Scientist: How does the starting design, a 93-residue minibinder, sit on its target, the head decoration protein from the Rhizobium/Agrobacterium group?

Target sequence: MNRVAAAFILSTARSDRSYSTVTLKESETEYVSGEVVVAEYEEAVSASGDFDTPTGLWVAATSVPAADFEGYAKVKAAFLVRPTLATDGDINELVVDQDAEVRTSDTTLSALSAPAKALIVAAVEAAGIKLR

Starting design: SEEYYRAQREQTLEDVAGIESTADRIELLENSYETNAGDLERYEEKYAEELAKGNEKKAAKTKSFVEMTKIGMEVLEEVIEELEAQLERELNN

Co-folded model of the target and the binder:
């Protein structure tokens, strides 16, 4: 694996302002350092098909069906700092979610199809993340 | 659109900018191409289903995702070709 823990972080804001703690959803596979994670929404309950009710959990962006991103009312995205095993339940972990410089090649952004990637890039750039 | 193509090209170059090996850059983008190709099939299937059900608003949104994916694949092909030419030059020096 070419990723080193936290290698994707080039710079951050002072006083831990770039970081948040999120709850990662239980997963059969390891989350990697630099994993793009997104806030999970409950399934759409109406004919509109909009995903607007957060579950409170975060998941690997690659685990979200590509078609579901189309219906997200708002994409919330971040980068996972440490490799994480959540095989025995949901786990709280540190993410970079604002005001940072991030090396794109050390993240999982390239593992996303163009429309999903475009939405995630827009979300993280709006939060002040500069992708290098 | 032209703006979207340019943005996708810039992002594609950024995806591999931190990778030193030209061969490794190509491999990453080939994997990205396969991912986009698989998702394109899924978007096209969803689009056809939405048209059959008469869901015109959803179909239009899904169609835009189809077009975005096609453009992304065109960008990947172009950048991969450029990197392959670069790799050939490196091997001849």

Colleague: All structures and binding effects here are computed by a structure prediction model, not measured in a laboratory. In binder helix 1, D15 forms a salt bridge with target K117, and E14 rests against target R132. Along helix 2, S32, N36 and D39 hydrogen-bond to target S110, A114 and S113 respectively, while K46 pairs with target E70. Binder Y43 joins F65, M68 and T69 of helix 3 around target P115.

Scientist: The first trial is T35->L, in binder helix 2. What happens?

Colleague: Computed binding goes down. Threonine only grazes target A111, L112 and S113, whereas leucine settles against them. The contacts don't explain the loss, but they show that added packing need not help. The starting design remains the running best.

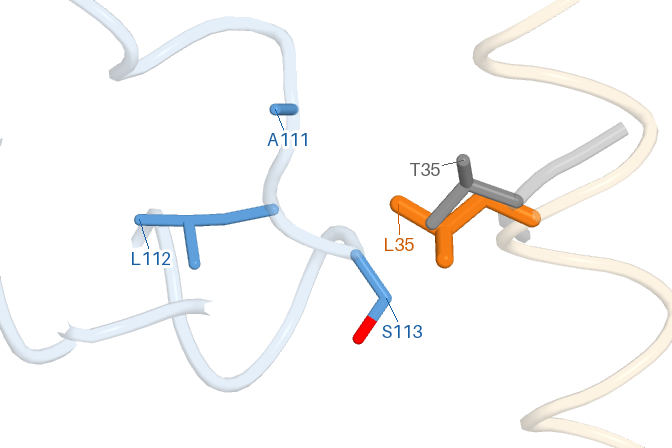
T35->L beside target A111, L112 and S113, with the old side chain gray, the new one orange and target residues blue. Dashes in these pictures mark polar contacts in a single prediction; the discussion ignores those that don't recur across predictions.

Scientist: What about Y4->F, in helix 1?

Colleague: Computed binding goes up sharply, making this the running best. Tyrosine skims target A114, P115 and A118, while phenylalanine rests firmly on A118. Dropping the hydroxyl probably suits this nonpolar patch, whose side chains offer no hydrogen-bond partner. Elsewhere, binder K58 gains contact with target S48.

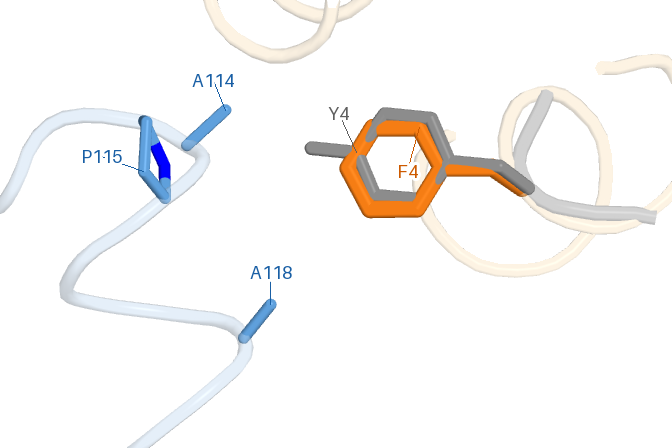
Y4->F with target A114, P115 and A118.

Scientist: And Q11->E, further along that helix?

Colleague: It is predicted to be harmless but no help, so glutamine stays. Glutamine lies against target K117; glutamate meets target V121 instead, and binder E14 picks up target T104. An acid near a lysine might suggest a salt bridge, but no new one appears.

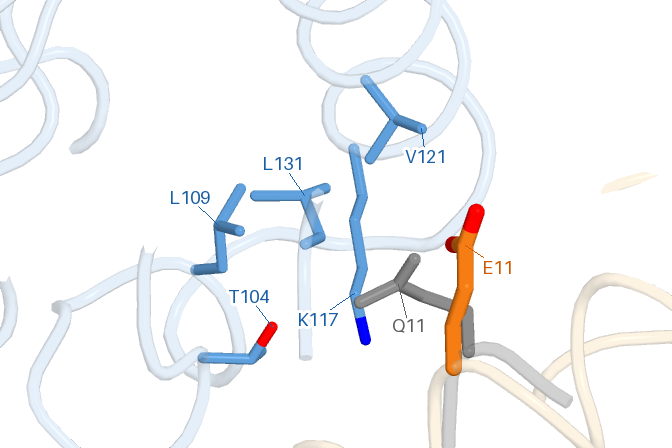
Q11->E among target T104, K117 and V121.

Scientist: How does I19->N + N36->S fare, in the loop after helix 1 and in helix 2?

Colleague: The pair is predicted to be harmful and is dropped. Position 19 loses its faint touch on target S105. N36 lies against target S113 and hydrogen-bonds to the backbone of target A114, whereas the shorter serine hardly reaches S113. Binder E14 also leaves target R132, although K58 gains a salt bridge with target D50. The missing hydrogen bond is a plausible cause, but neither substitution is tested alone.

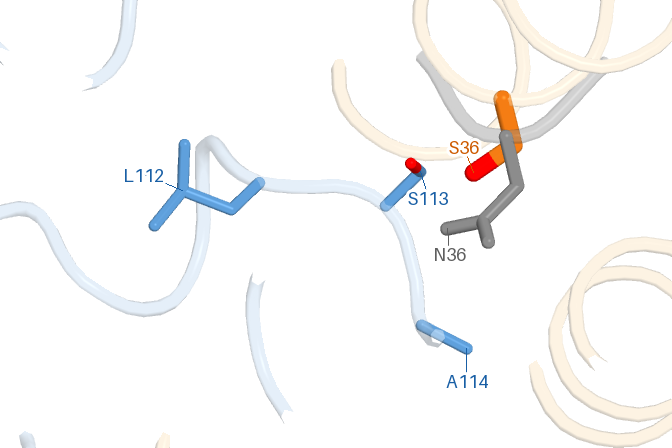
N36->S beside target L112, S113 and A114.

Scientist: What does F65->M do in helix 3?

Colleague: Computed binding goes down, so F65 is kept. Methionine still meets target E70 and P115 and adds target A66. However, binder K46 loses its bonds to target A67 and E70, and E14 loses target R132. The rigid ring may hold the surrounding interface in position better than a flexible chain.

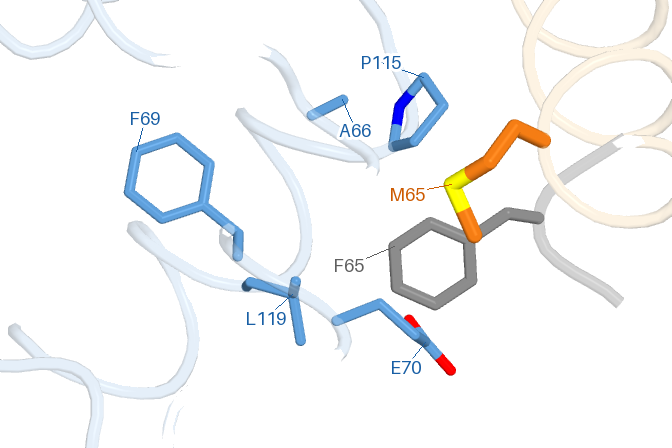
F65->M with target A66, E70 and P115.

Scientist: Take S32->Y + A85->E, in helices 2 and 3.

Colleague: That is predicted to be very harmful, and the binder can no longer be placed reliably. In the running best, S32 hydrogen-bonds to the backbone of target S110, while A85 has no lasting target contact. Crowding by the bulky tyrosine seems the likelier cause, though the glutamate could contribute. Neither is kept.

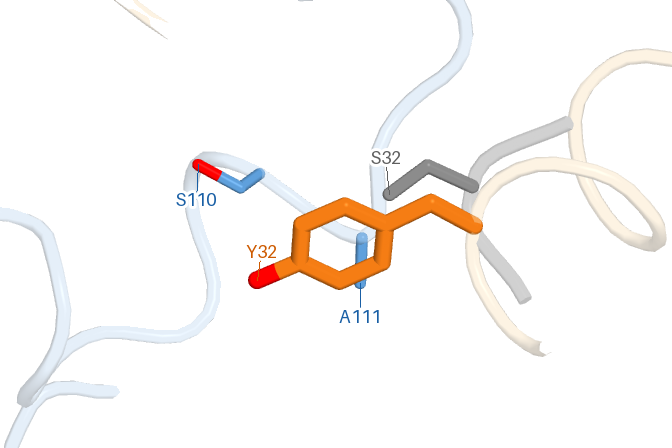
S32->Y near target S110 and A111.

Scientist: What comes of E14->A + F65->K, in helices 1 and 3?

Colleague: Computed binding falls, and the running best stands. Alanine trades target R132 for T104. Lysine keeps the ring's partners, target E70 and P115, but binder K46 and K61 lose their hydrogen bonds to the target backbone, and K58 leaves target S48. This fits a preference for phenylalanine at 65, without isolating it.

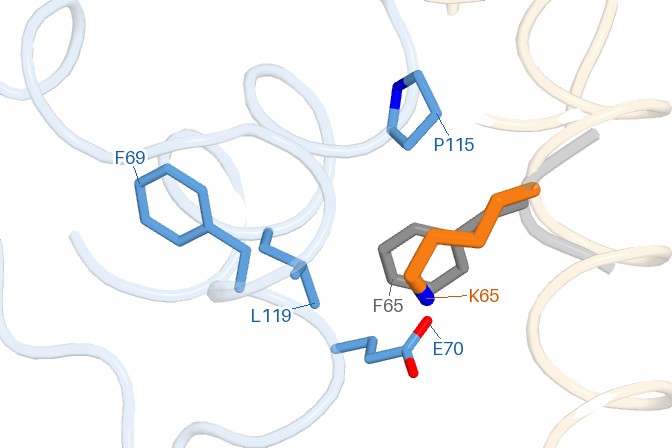
F65->K among target F69, E70, P115 and L119.

Scientist: And E14->L, by itself?

Colleague: It is predicted to be helpful and joins F4 in the running best. Glutamate leans on target R132 alone, whereas leucine spans target T104, L131 and R132. A branched hydrophobic side chain probably suits the nonpolar portions of these residues, including the arginine's carbon stem. The gain comes even though binder K58 slips off target S48.

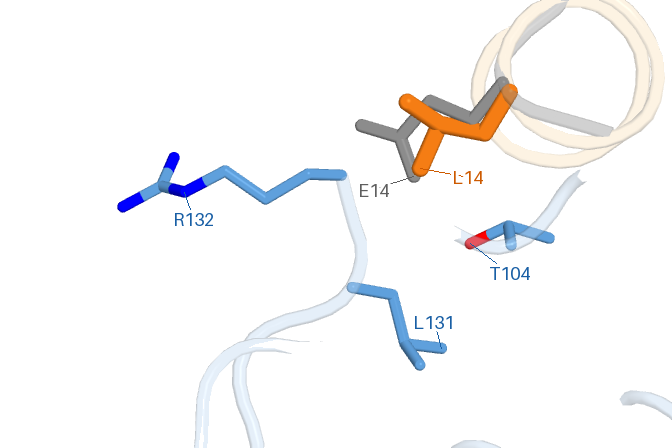
E14->L beside target T104, L131 and R132.

Scientist: What about L28->T + R42->V, both in helix 2?

Colleague: Computed binding goes up, and both are carried forward. Threonine retains little of leucine's contact with target S110, but valine sits on target A67, where arginine had no stable partner. Binder T35 and K46 add packing against target S113 and E70 respectively, and K58 hydrogen-bonds to the backbone of target S48. A compact nonpolar residue plausibly suits the alanine surface, though this trial alone cannot divide the credit.

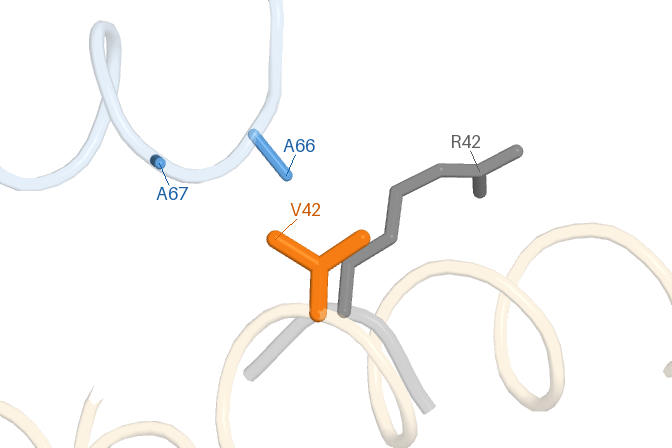
R42->V facing target A66 and A67.

Scientist: From there, what does I19->L + V42->A do, in the loop and helix 2?

Colleague: Computed binding is essentially unchanged, so neither is adopted. Leucine makes fuller contact with target S105, while alanine falls short of target A67. Binder F4 and Q11 also lose target A118 and V121 respectively. The effects may cancel, or both may be small.

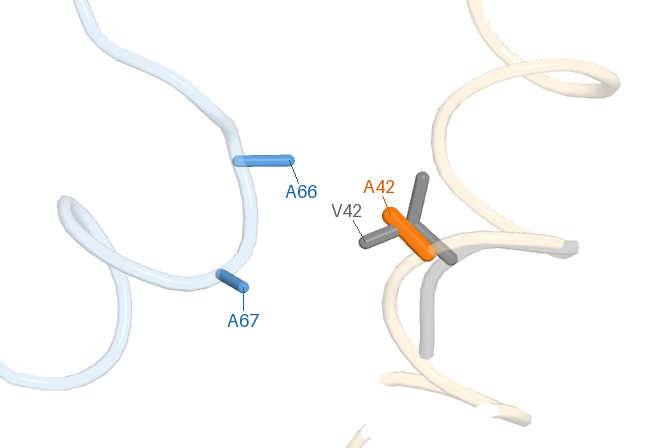
V42->A opposite target A66 and A67.

Scientist: How about Y43->F, in helix 2?

Colleague: This is predicted to be harmless, without a gain, and tyrosine stays. Either ring covers target A66 and P115. Phenylalanine adds target A67, while some packing elsewhere fades, including binder D39 on target A66. The hydroxyl appears dispensable.

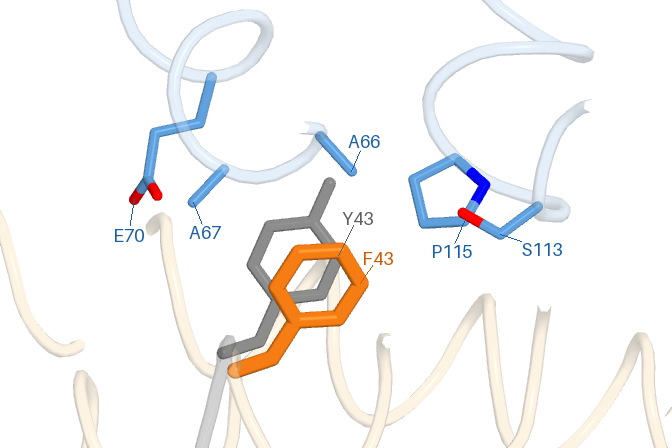
Y43->F with target A66, A67 and P115.

Scientist: And N36->H + D39->E, a turn apart in that helix?

Colleague: Computed binding holds level, leaving the running best as it is. Histidine preserves the hydrogen bond to the backbone of target A114. Glutamate preserves the one to target S113, despite losing aspartate's packing there. Keeping those bonds may be why the pair is tolerated.

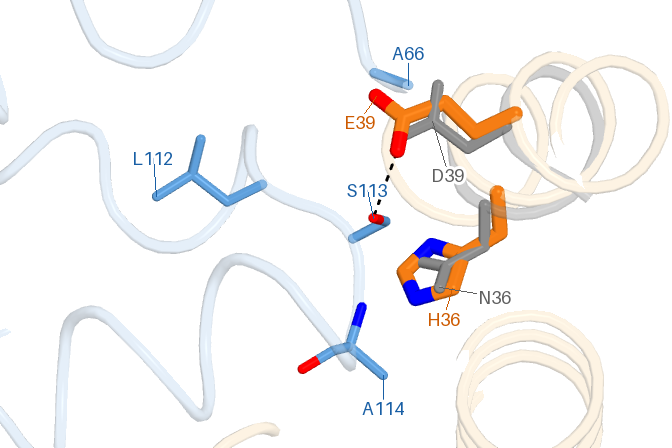
N36->H + D39->E near target A66, S113 and A114.

Scientist: What does V42->Y give, also in helix 2?

Colleague: Computed binding goes down, so valine remains. Tyrosine reaches target A66 as well as A67, but binder D39 loses target A66, and K46 and K58 lose their hydrogen bonds to the target backbone. The large ring seems to gain its contact at the expense of other residues.

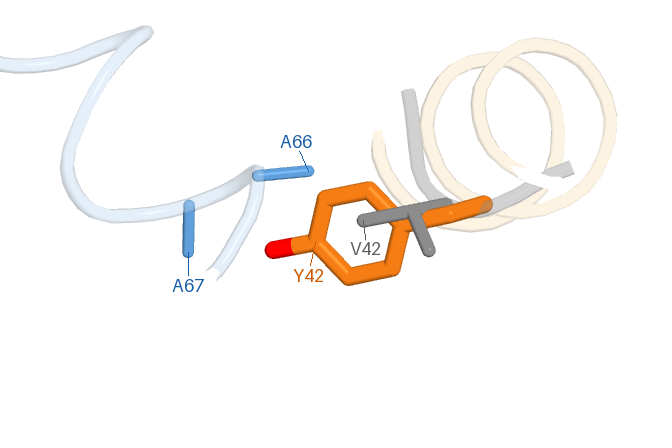
V42->Y beside target A66 and A67.

Scientist: Consider N36->D + F65->I, in helices 2 and 3.

Colleague: Computed binding drops steeply, with no dependable bound arrangement, and both are discarded. Aspartate lacks the amide with which N36 can donate a hydrogen bond to the backbone of target A114. Isoleucine lacks the ring that F65 spreads over target E70, P115 and L119. Either loss, or both, could be responsible.

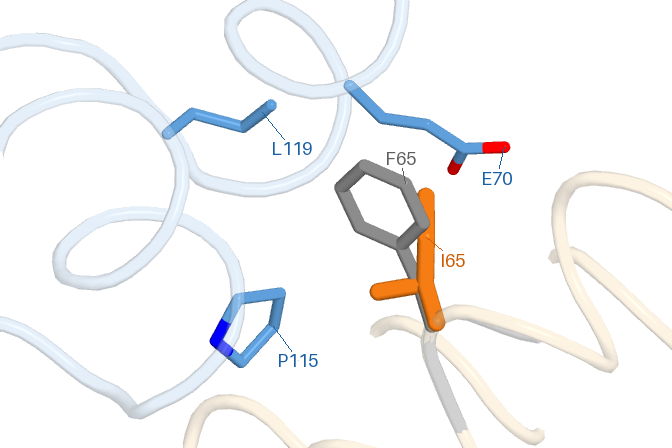
F65->I, with the variant laid onto the earlier design's pose, near target E70, P115 and L119.

Scientist: What if T28->L restores the starting residue in helix 2?

Colleague: Computed binding hardly moves, and T28 stays. Leucine regains the contact with target S110 that threonine scarcely makes, while binder T35 loses target S113. This suggests that the earlier paired gain comes mainly from replacing R42.

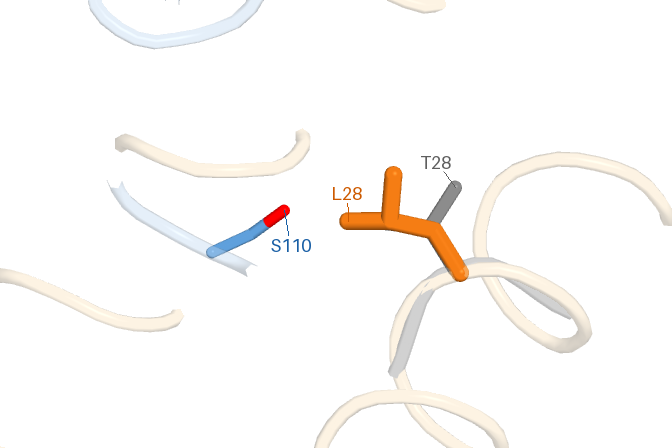
T28->L next to target S110.

Scientist: And M68->L, in helix 3?

Colleague: It is predicted to be neutral, so methionine is retained. Both side chains lie against target P115, although binder T35 again loses target S113. Either hydrophobic residue seems adequate here.

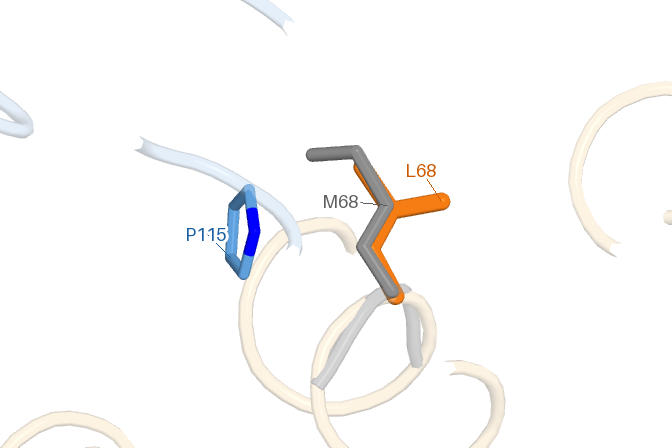
M68->L beside target P115.

Scientist: What happens with K46->L, in helix 2?

Colleague: The substitution is predicted to be severely harmful and is rejected; no trustworthy placement of the binder emerges. Lysine lies across target A67 and E70, hydrogen-bonding to the former's backbone and forming a salt bridge with the latter. Leucine can make neither bond, so the charged tip probably acts as an anchor.

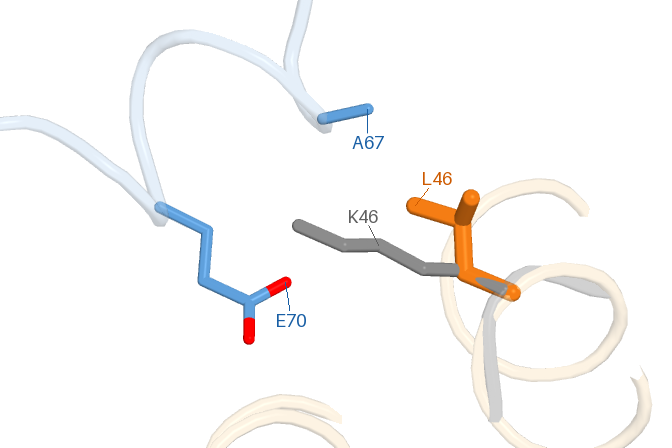
K46->L, with the variant overlaid on the earlier design's pose, near target A67 and E70.

Scientist: Which design is best overall?

Colleague: The one carrying Y4->F + E14->L + L28->T + R42->V, with computed binding far above the start and a confidently predicted interface.

Its sequence is: SEEFYRAQREQTLLDVAGIESTADRIETLENSYETNAGDLEVYEEKYAEELAKGNEKKAAKTKSFVEMTKIGMEVLEEVIEELEAQLERELNN

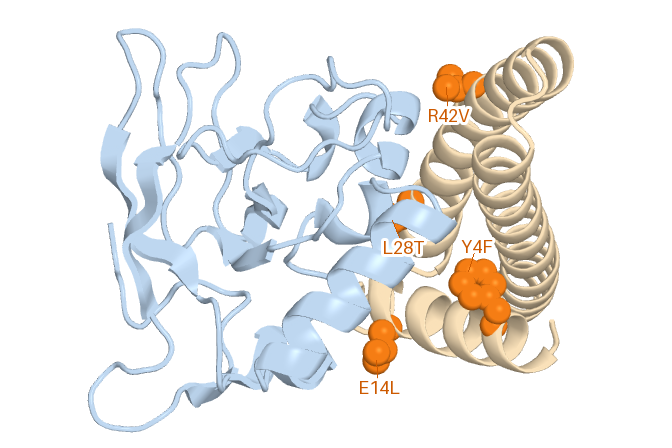
The whole final complex, with the target pale blue, the binder pale orange and side chains that differ from the start as orange spheres.

Scientist: So what does this target want from a binder?

Colleague: The predictions favor nonpolar side chains sized to their patches: phenylalanine at binder position 4 against target A118, leucine at 14 across target T104, L131 and R132, a compact residue such as valine at 42 on target A67, and phenylalanine at 65 over target E70, P115 and L119.

Among polar contacts, they most clearly favor lysine at 46, paired with target E70. Paired substitutions also suggest keeping a small hydrogen-bonding residue at 32, a donor at 36 and a partner for target S113 at 39. Binder positions 11, 28, 43 and 68 tolerate the alternatives tried.

They disfavor leucine at 35 or 46, a bulky ring at 42, methionine at 65 and, less certainly, lysine or isoleucine there and tyrosine at 32. Above all, they argue against adding packing at the cost of hydrogen bonds to the target's backbone.